# Fitting a helical minibinder to collagen XX

The starting design is a 68-residue minibinder whose two helices lie against the strands and an adjoining loop of its target, a fibronectin type-III domain of the collagen alpha-1(XX) chain.

Target sequence: PRHLGFSDVSHDAARVFWEGAPRPVRLVRVTYVSSEGGHSGQTEAPGNATSATLGPLSSSTTYTVRVTCLYPGGGSSTLTGRVTTKKA

Starting design: SNHHNEEEKRKIIDIIIEIIFIFQDILDILQELGEDEDDEEEAEEFENAAQILRAAIRALKRLLRALN

In silico complex, binder last:
């Protein structure tokens, strides 16, 4: 993937979006971990997806988010970004 | 002084987060291997390894909490 971004950020959710890879993708895996250590999670999206919704998240919390594209036959590529949720 | 210590603590937190991501990748592989394995003994070995890794990830999250 390329150019990871965030939108629709609230106190308990965020949307992560990315530009698709220049080759076919089998699956996209989105993993996130809060800097405070209390919360982490993972979600998957179809290989042709360019966004995913993260939630439920803790308010006023910074999450490190990694988007991983998994390719047919093996191999992967990743991007990492950070997002901070709003106050509740 | 305190600002330097806060910067070093931030570096530690970032490294721990990277380790958690690596362990999650390994956990995903172990789960796929266990699901694909027909031999019950080998499938159990993969699940046992996955449980150890889940415990390690929990410990790393506790460490993050302690640093904040």
């Amino acid at each position: 993937p390329r150019h990871l971004g965030f939108s629709d950020v609230s106190h308990d959710a965020a949307r992560v979006f990315w530009e698709g890879a220049p080759r076919p993708v089998r699956l996209v895996r989105v993993t996130y971990v809060s800097s405070e250590g209390g919360h982490s999670g993972q979600t998957e999206a179809p290989g042709n997806a360019t966004s995913a919704t993260l939630g439920p998240l803790s308010s006023s919390t910074t999450y490190t988010v990694r988007v991983t594209c998994l390719y047919p036959g093996g191999g992967s590529s990743t991007l990492t970004g950070r997002v901070t949720t709003k106050k509740a | 002084s305190n600002h330097h210590n806060e910067e070093e603590k931030r570096k530690i937190i970032d490294i721990i987060i990277e380790i958690i991501f690596i362990f999650q990748d390994i956990l995903d592989i172990l789960q796929e291997l266990g699901e694909d394995e027909d031999d019950e003994e080998e499938a159990e070995e993969f699940e046992n390894a996955a449980q150890i890794l889940r415990a390690a990830i929990r410990a790393l999250k506790r460490l993050l909490r302690a640093l904040n």

On binder helix 1, I17, I20 and F21 cover a patch around target V33 and T64, while D25, D28 and E32 pair with target arginines R66 and R29. Helix 2 and the binder's tail follow the target from S35 to S40.

Every structure and binding outcome here is a model's prediction rather than a measurement. Each round starts from the best design so far and is judged against it, and all changes are to the binder.

## Helix 1 and the target's strands

Problem: In round 1, what do I13K and D14E do on helix 1?

Solution: The pair makes no appreciable difference in silico and is dropped. Binder I13 only grazes target S35, as D14 does target R82, and neither replacement can be placed reliably.

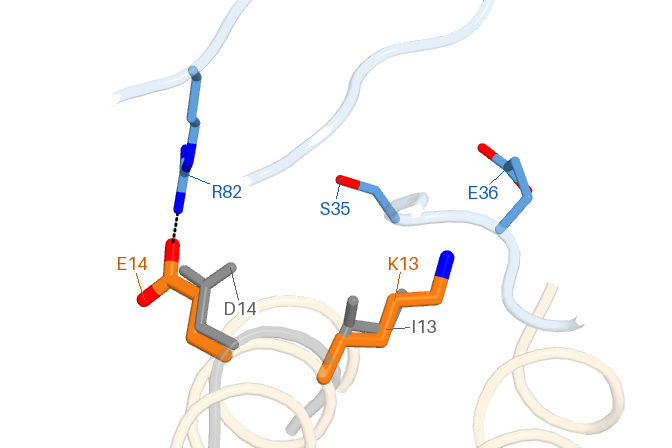
I13K and D14E near target S35, E36 and R82, with old side chains gray, new ones orange and target residues blue. Only one of the repeated predictions is pictured each time, with dashes for its possible hydrogen bonds; the text goes by what most predictions agree on, which may be fewer bonds.

Problem: How does Q24Y, further along helix 1, fare in round 2?

Solution: It outperforms the starting design in silico and is kept. The glutamine merely brushes target T31, V33 and S40, whereas tyrosine rests against T31 and S40 and hydrogen bonds to S40. Its broad ring probably covers these small side chains better while still offering a polar group.

Other contacts shift too. Binder E18 replaces D25 as the salt bridge partner of target R66, and binder D28 gains a hydrogen bond to target Q42. Binder F21 loses its contact with target Y32 and its backbone hydrogen bond to target R66.

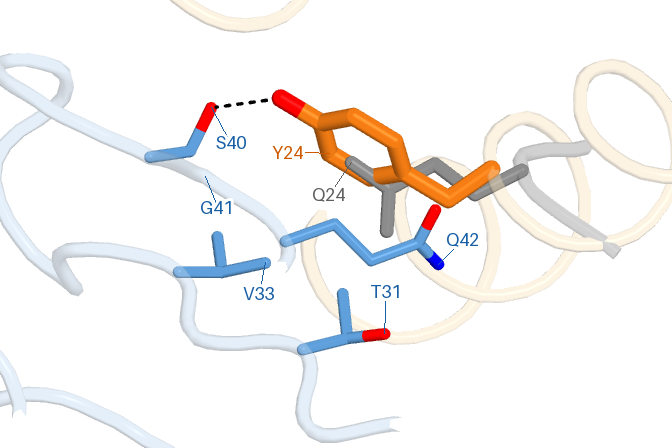
Q24Y with target T31, V33, S40, G41 and Q42.

Problem: What comes of H3N, near the binder's N-terminus, in round 3?

Solution: Predicted binding holds level, so H3 stays. Neither histidine nor asparagine keeps in contact with the target from here.

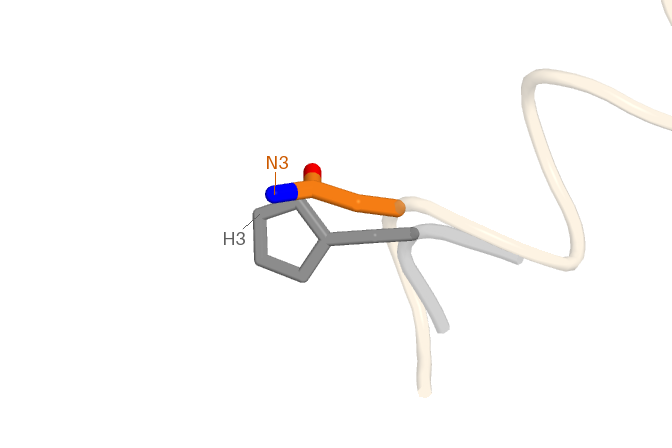
H3N, with no target residue close enough to draw.

Problem: Round 4 makes D28N on helix 1. How does the complex respond?

Solution: The change is predicted to stabilize the complex greatly, and it carries forward. Asparagine preserves the aspartate's packing against target R29 and its hydrogen bond to target Q42, but gives up the salt bridge to R29.

These contacts don't explain so large a gain. One possibility is that a neutral amide is cheaper to shield from water, or eases repulsion from binder D25 and E32.

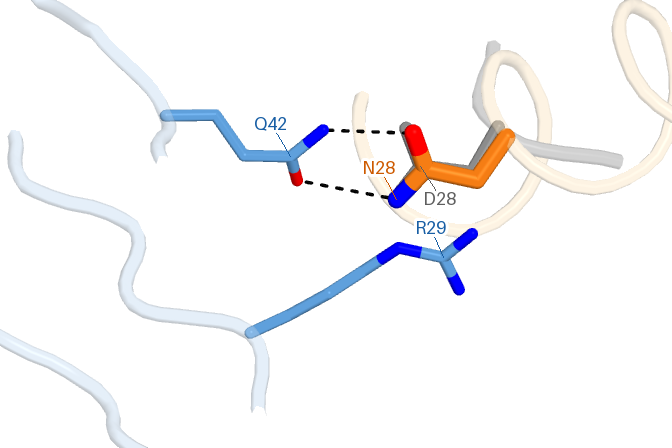
D28N with target R29 and Q42.

## Helix 2 and the target's loop

Problem: What happens when round 5 combines E18Y on helix 1 with R65K on helix 2?

Solution: The variant roughly ties the best design so far in silico and is set aside. Binder position 18 loses its salt bridge to target R66, but binder D25 picks one up, which may compensate. At position 65, arginine's packing against target G37 gives way to lysine's faint contact with target E36 and G37.

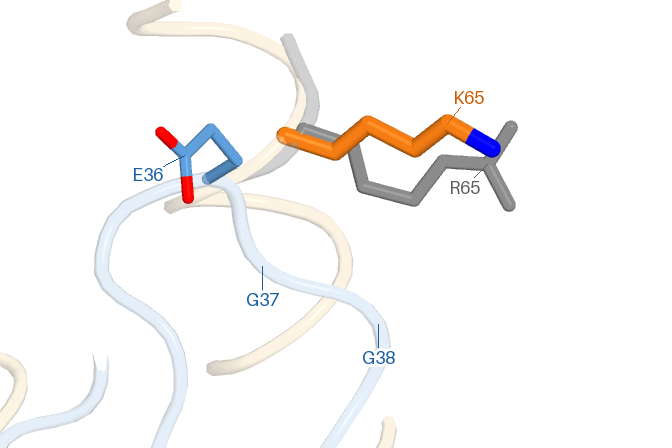
R65K with target E36, G37 and G38.

Problem: How does L63V on helix 2 play out in round 6?

Solution: The modelled complex is about as stable as before, and L63 remains. Neither side chain engages the target, so shortening this one removes nothing from the interface.

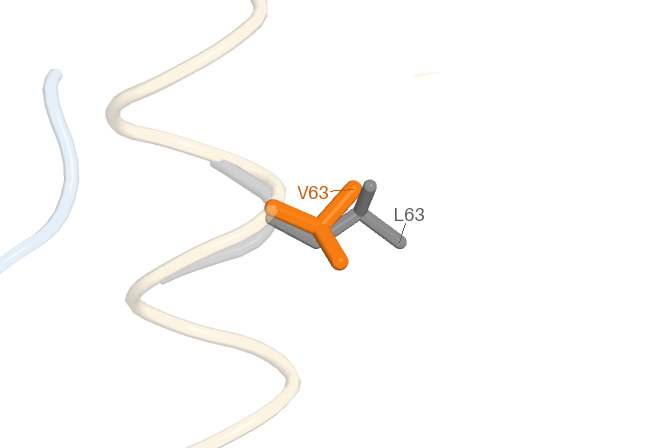
L63V, with no target residue within drawing range.

Problem: Round 7 pairs Q31E on helix 1 with K61L on helix 2. What follows?

Solution: Together they are predicted to stabilize the complex, and both are kept. Binder K61 offers a hydrogen bond to target S40. Leucine instead nestles against target G38, H39 and S40, and its backbone hydrogen bonds to that of G38. Binder Y24 also gains a hydrogen bond to the backbone of target G41.

Position 31 has no lasting target contact before or after. That makes leucine's close fit the likelier cause, though this round cannot separate the two changes.

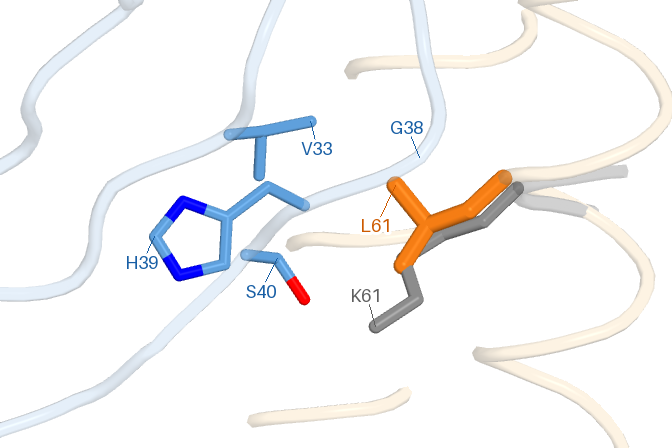
K61L with target V33, G38, H39 and S40.

## In and around the central patch

Problem: What does I17F on helix 1 do in round 8?

Solution: It underperforms in silico by a wide margin, so I17 stays. Isoleucine sits against target V33, S35 and T64. Phenylalanine keeps V33 and S35 but trades T64 for target S34, and binder Y24 loses its bond to the target G41 backbone. The ring may be too bulky for this spot, nudging the helix out of place.

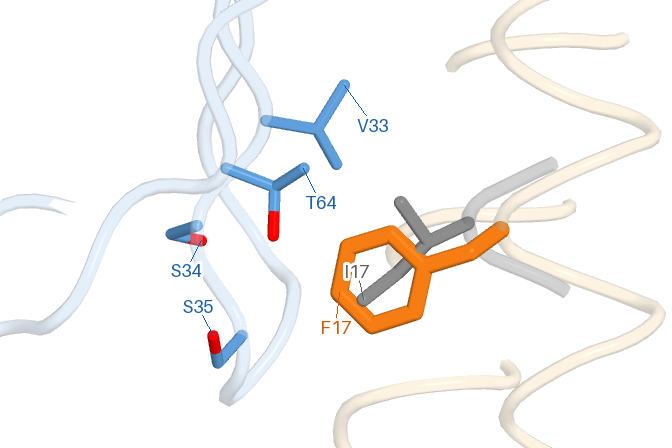
I17F with target V33, S34, S35 and T64.

Problem: Where do L53I and L63V, both on helix 2, leave the design in round 9?

Solution: Computed binding is essentially unchanged, and neither is adopted. Both changes exchange similar hydrophobic side chains at positions that form no regular contact with the target.

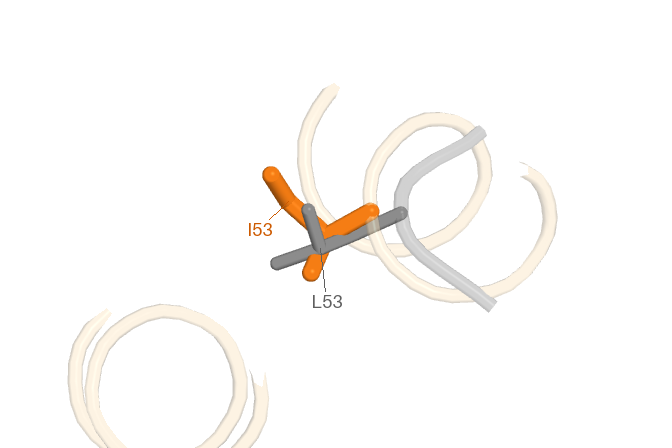
L53I, with no target residue near enough to show.

Problem: Round 10 brings F23H to helix 1. What is the effect?

Solution: The change is neutral in silico, and F23 is retained. Although next to binder Y24 in sequence, neither residue at 23 engages the target. A helix turns about 100 degrees per residue, so neighbours can face quite different surroundings.

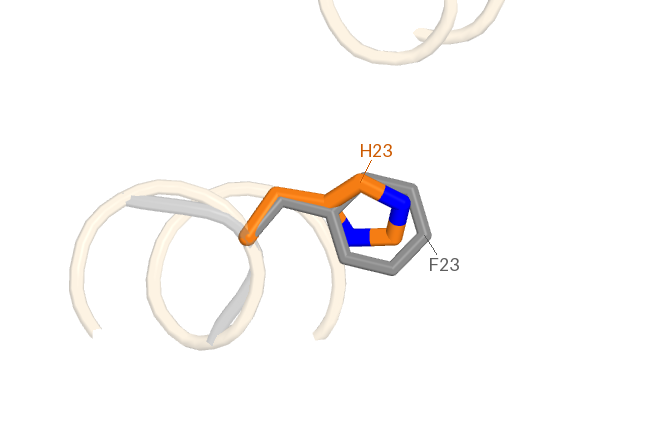
F23H, with no target residue close enough to appear.

## Around target S40 and beyond

Problem: How does L61Q on helix 2 fare in round 11?

Solution: It is predicted to destabilize the complex and is discarded. Glutamine hydrogen bonds to target S40 but loses leucine's packing along target G38, H39 and S40, as well as the backbone bond to G38. Binder Y24 also loses its own bond to target S40. Close nonpolar contact appears to be worth more here than a polar side chain's hydrogen bond.

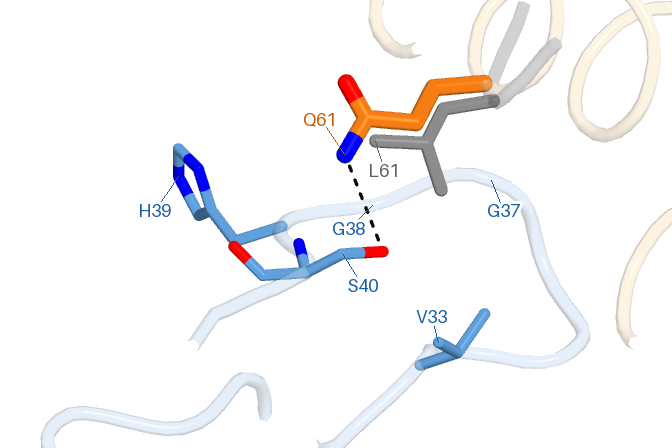
L61Q with target V33, G37, G38, H39 and S40.

Problem: What results from E47R together with L61Q, both on helix 2, in round 12?

Solution: This pair underperforms the best design so far in silico and is dropped. Position 47 stays off the interface with either charge. Binder Q61 touches target G38 and bonds to target S40, but lacks leucine's backbone bond and wider packing, which probably accounts for the loss.

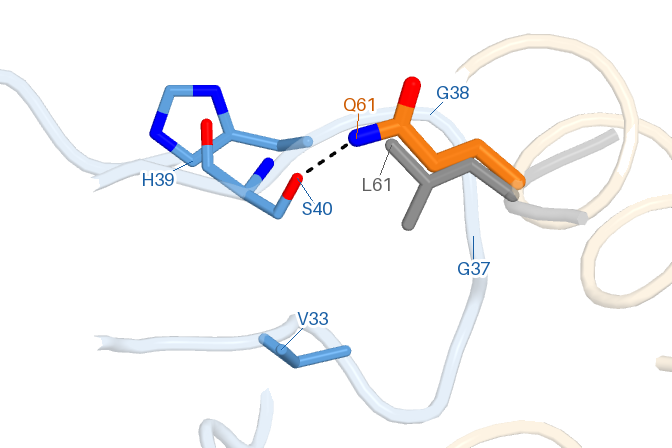
L61Q in round 12, beside target V33, G37, G38, H39 and S40.

Problem: In round 13, what does I29Y on helix 1 do alongside L61Q?

Solution: The prediction is a destabilized complex, so neither change stays. Tyrosine at 29, like isoleucine, finds no consistent partner on the target. Binder Q61 leans on target S40 and hydrogen bonds to it, while the contacts with target G38 and H39 disappear.

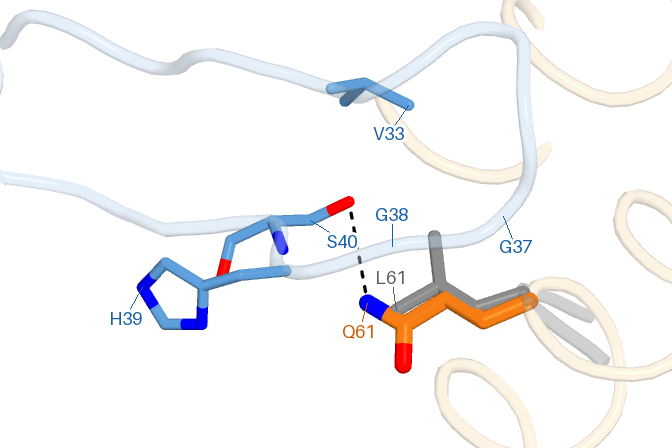
L61Q in round 13, beside target V33, G37, G38, H39 and S40.

Problem: Round 14 makes Y24R on helix 1. How does it compare?

Solution: Arginine underperforms tyrosine in silico, and Y24 remains. The tyrosine lies across target T31, S40, G41 and Q42, hydrogen bonding to S40 and the G41 backbone. Arginine retains only the S40 bond. As with the original glutamine, a flexible polar chain seems a poor substitute for the ring's flat surface.

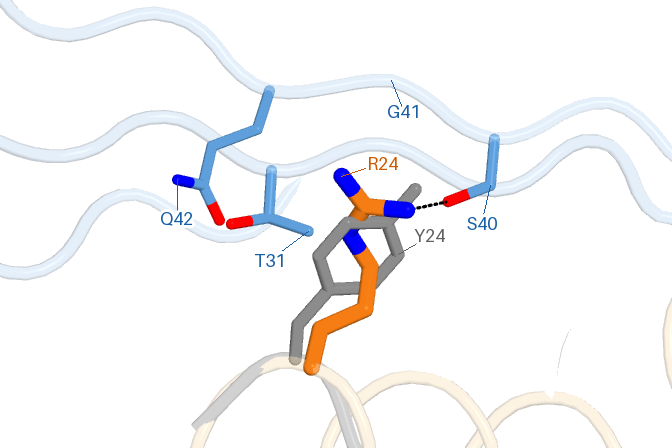
Y24R with target T31, S40, G41 and Q42.

Problem: What comes of I16T on helix 1 plus L61Q in round 15?

Solution: The combination is expected to destabilize the complex and is left behind. Neither residue at 16 holds a target contact. This time binder Q61 keeps the backbone bond to target G38 and the packing against G38 and H39, with a hydrogen bond replacing the packing at target S40.

So modest a shift doesn't fully explain the result. Still, every variant carrying L61Q underperforms in silico, which suggests a preference for leucine itself.

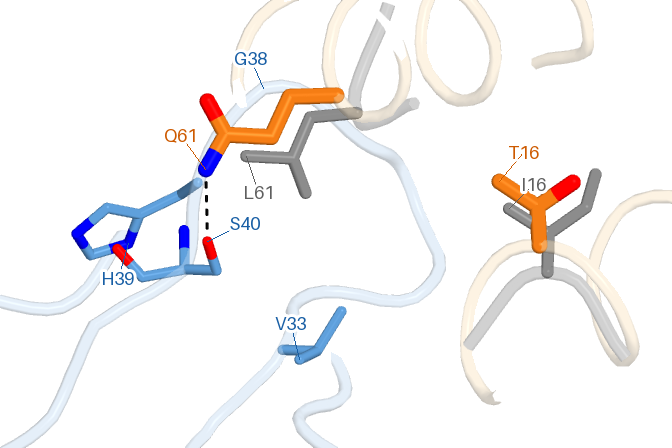
I16T and L61Q with target V33, G38, H39 and S40.

Problem: What does K11R, early in helix 1, do in round 16?

Solution: Predicted stability hardly moves, so K11 stays. The change preserves a positive charge at a position where neither side chain settles against the target.

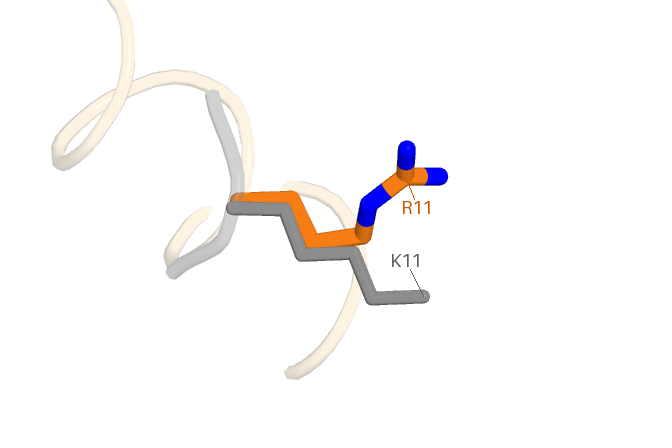
K11R, with no target residue near enough to draw.

## The interface as a whole

The best design overall comes from round 7 and carries Q24Y, D28N, Q31E and K61L. It far outperforms the starting design in silico, and its interface is predicted with confidence.

Final design: SNHHNEEEKRKIIDIIIEIIFIFYDILNILEELGEDEDDEEEAEEFENAAQILRAAIRALLRLLRALN

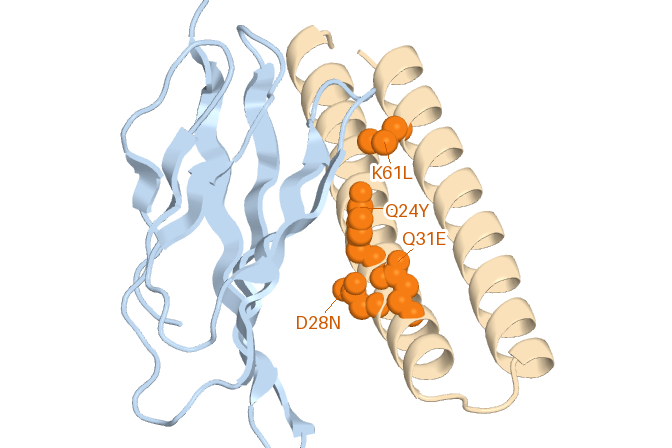
The final complex, with the target pale blue, the binder pale orange and side chains that differ from the start as orange spheres.

The predictions favor a hydrophobic centre on helix 1, where I17, I20 and F21 gather over target V33, with I17 and F21 also reaching target T64. Position 17 does much better with compact isoleucine than with phenylalanine. Position 24 favors tyrosine, which combines a broad ring with hydrogen bonds to target S40 and G41. Position 28 favors a neutral amide beside target R29 and Q42, even at the cost of a salt bridge.

Along the target's loop, the predictions favor leucine at binder position 61, accompanied by L64 against target G37 and N68 at target S35 and E36. Binder D14, E18 and E32 pair with target R82, R66 and R29 respectively, although no round tests those salt bridges individually.

The choices to avoid, by these predictions, are a bulky ring at 17, a return to aspartate at 28, and long, flexible polar side chains at 24 or 61. Changes confined to positions away from the interface offer little predicted benefit.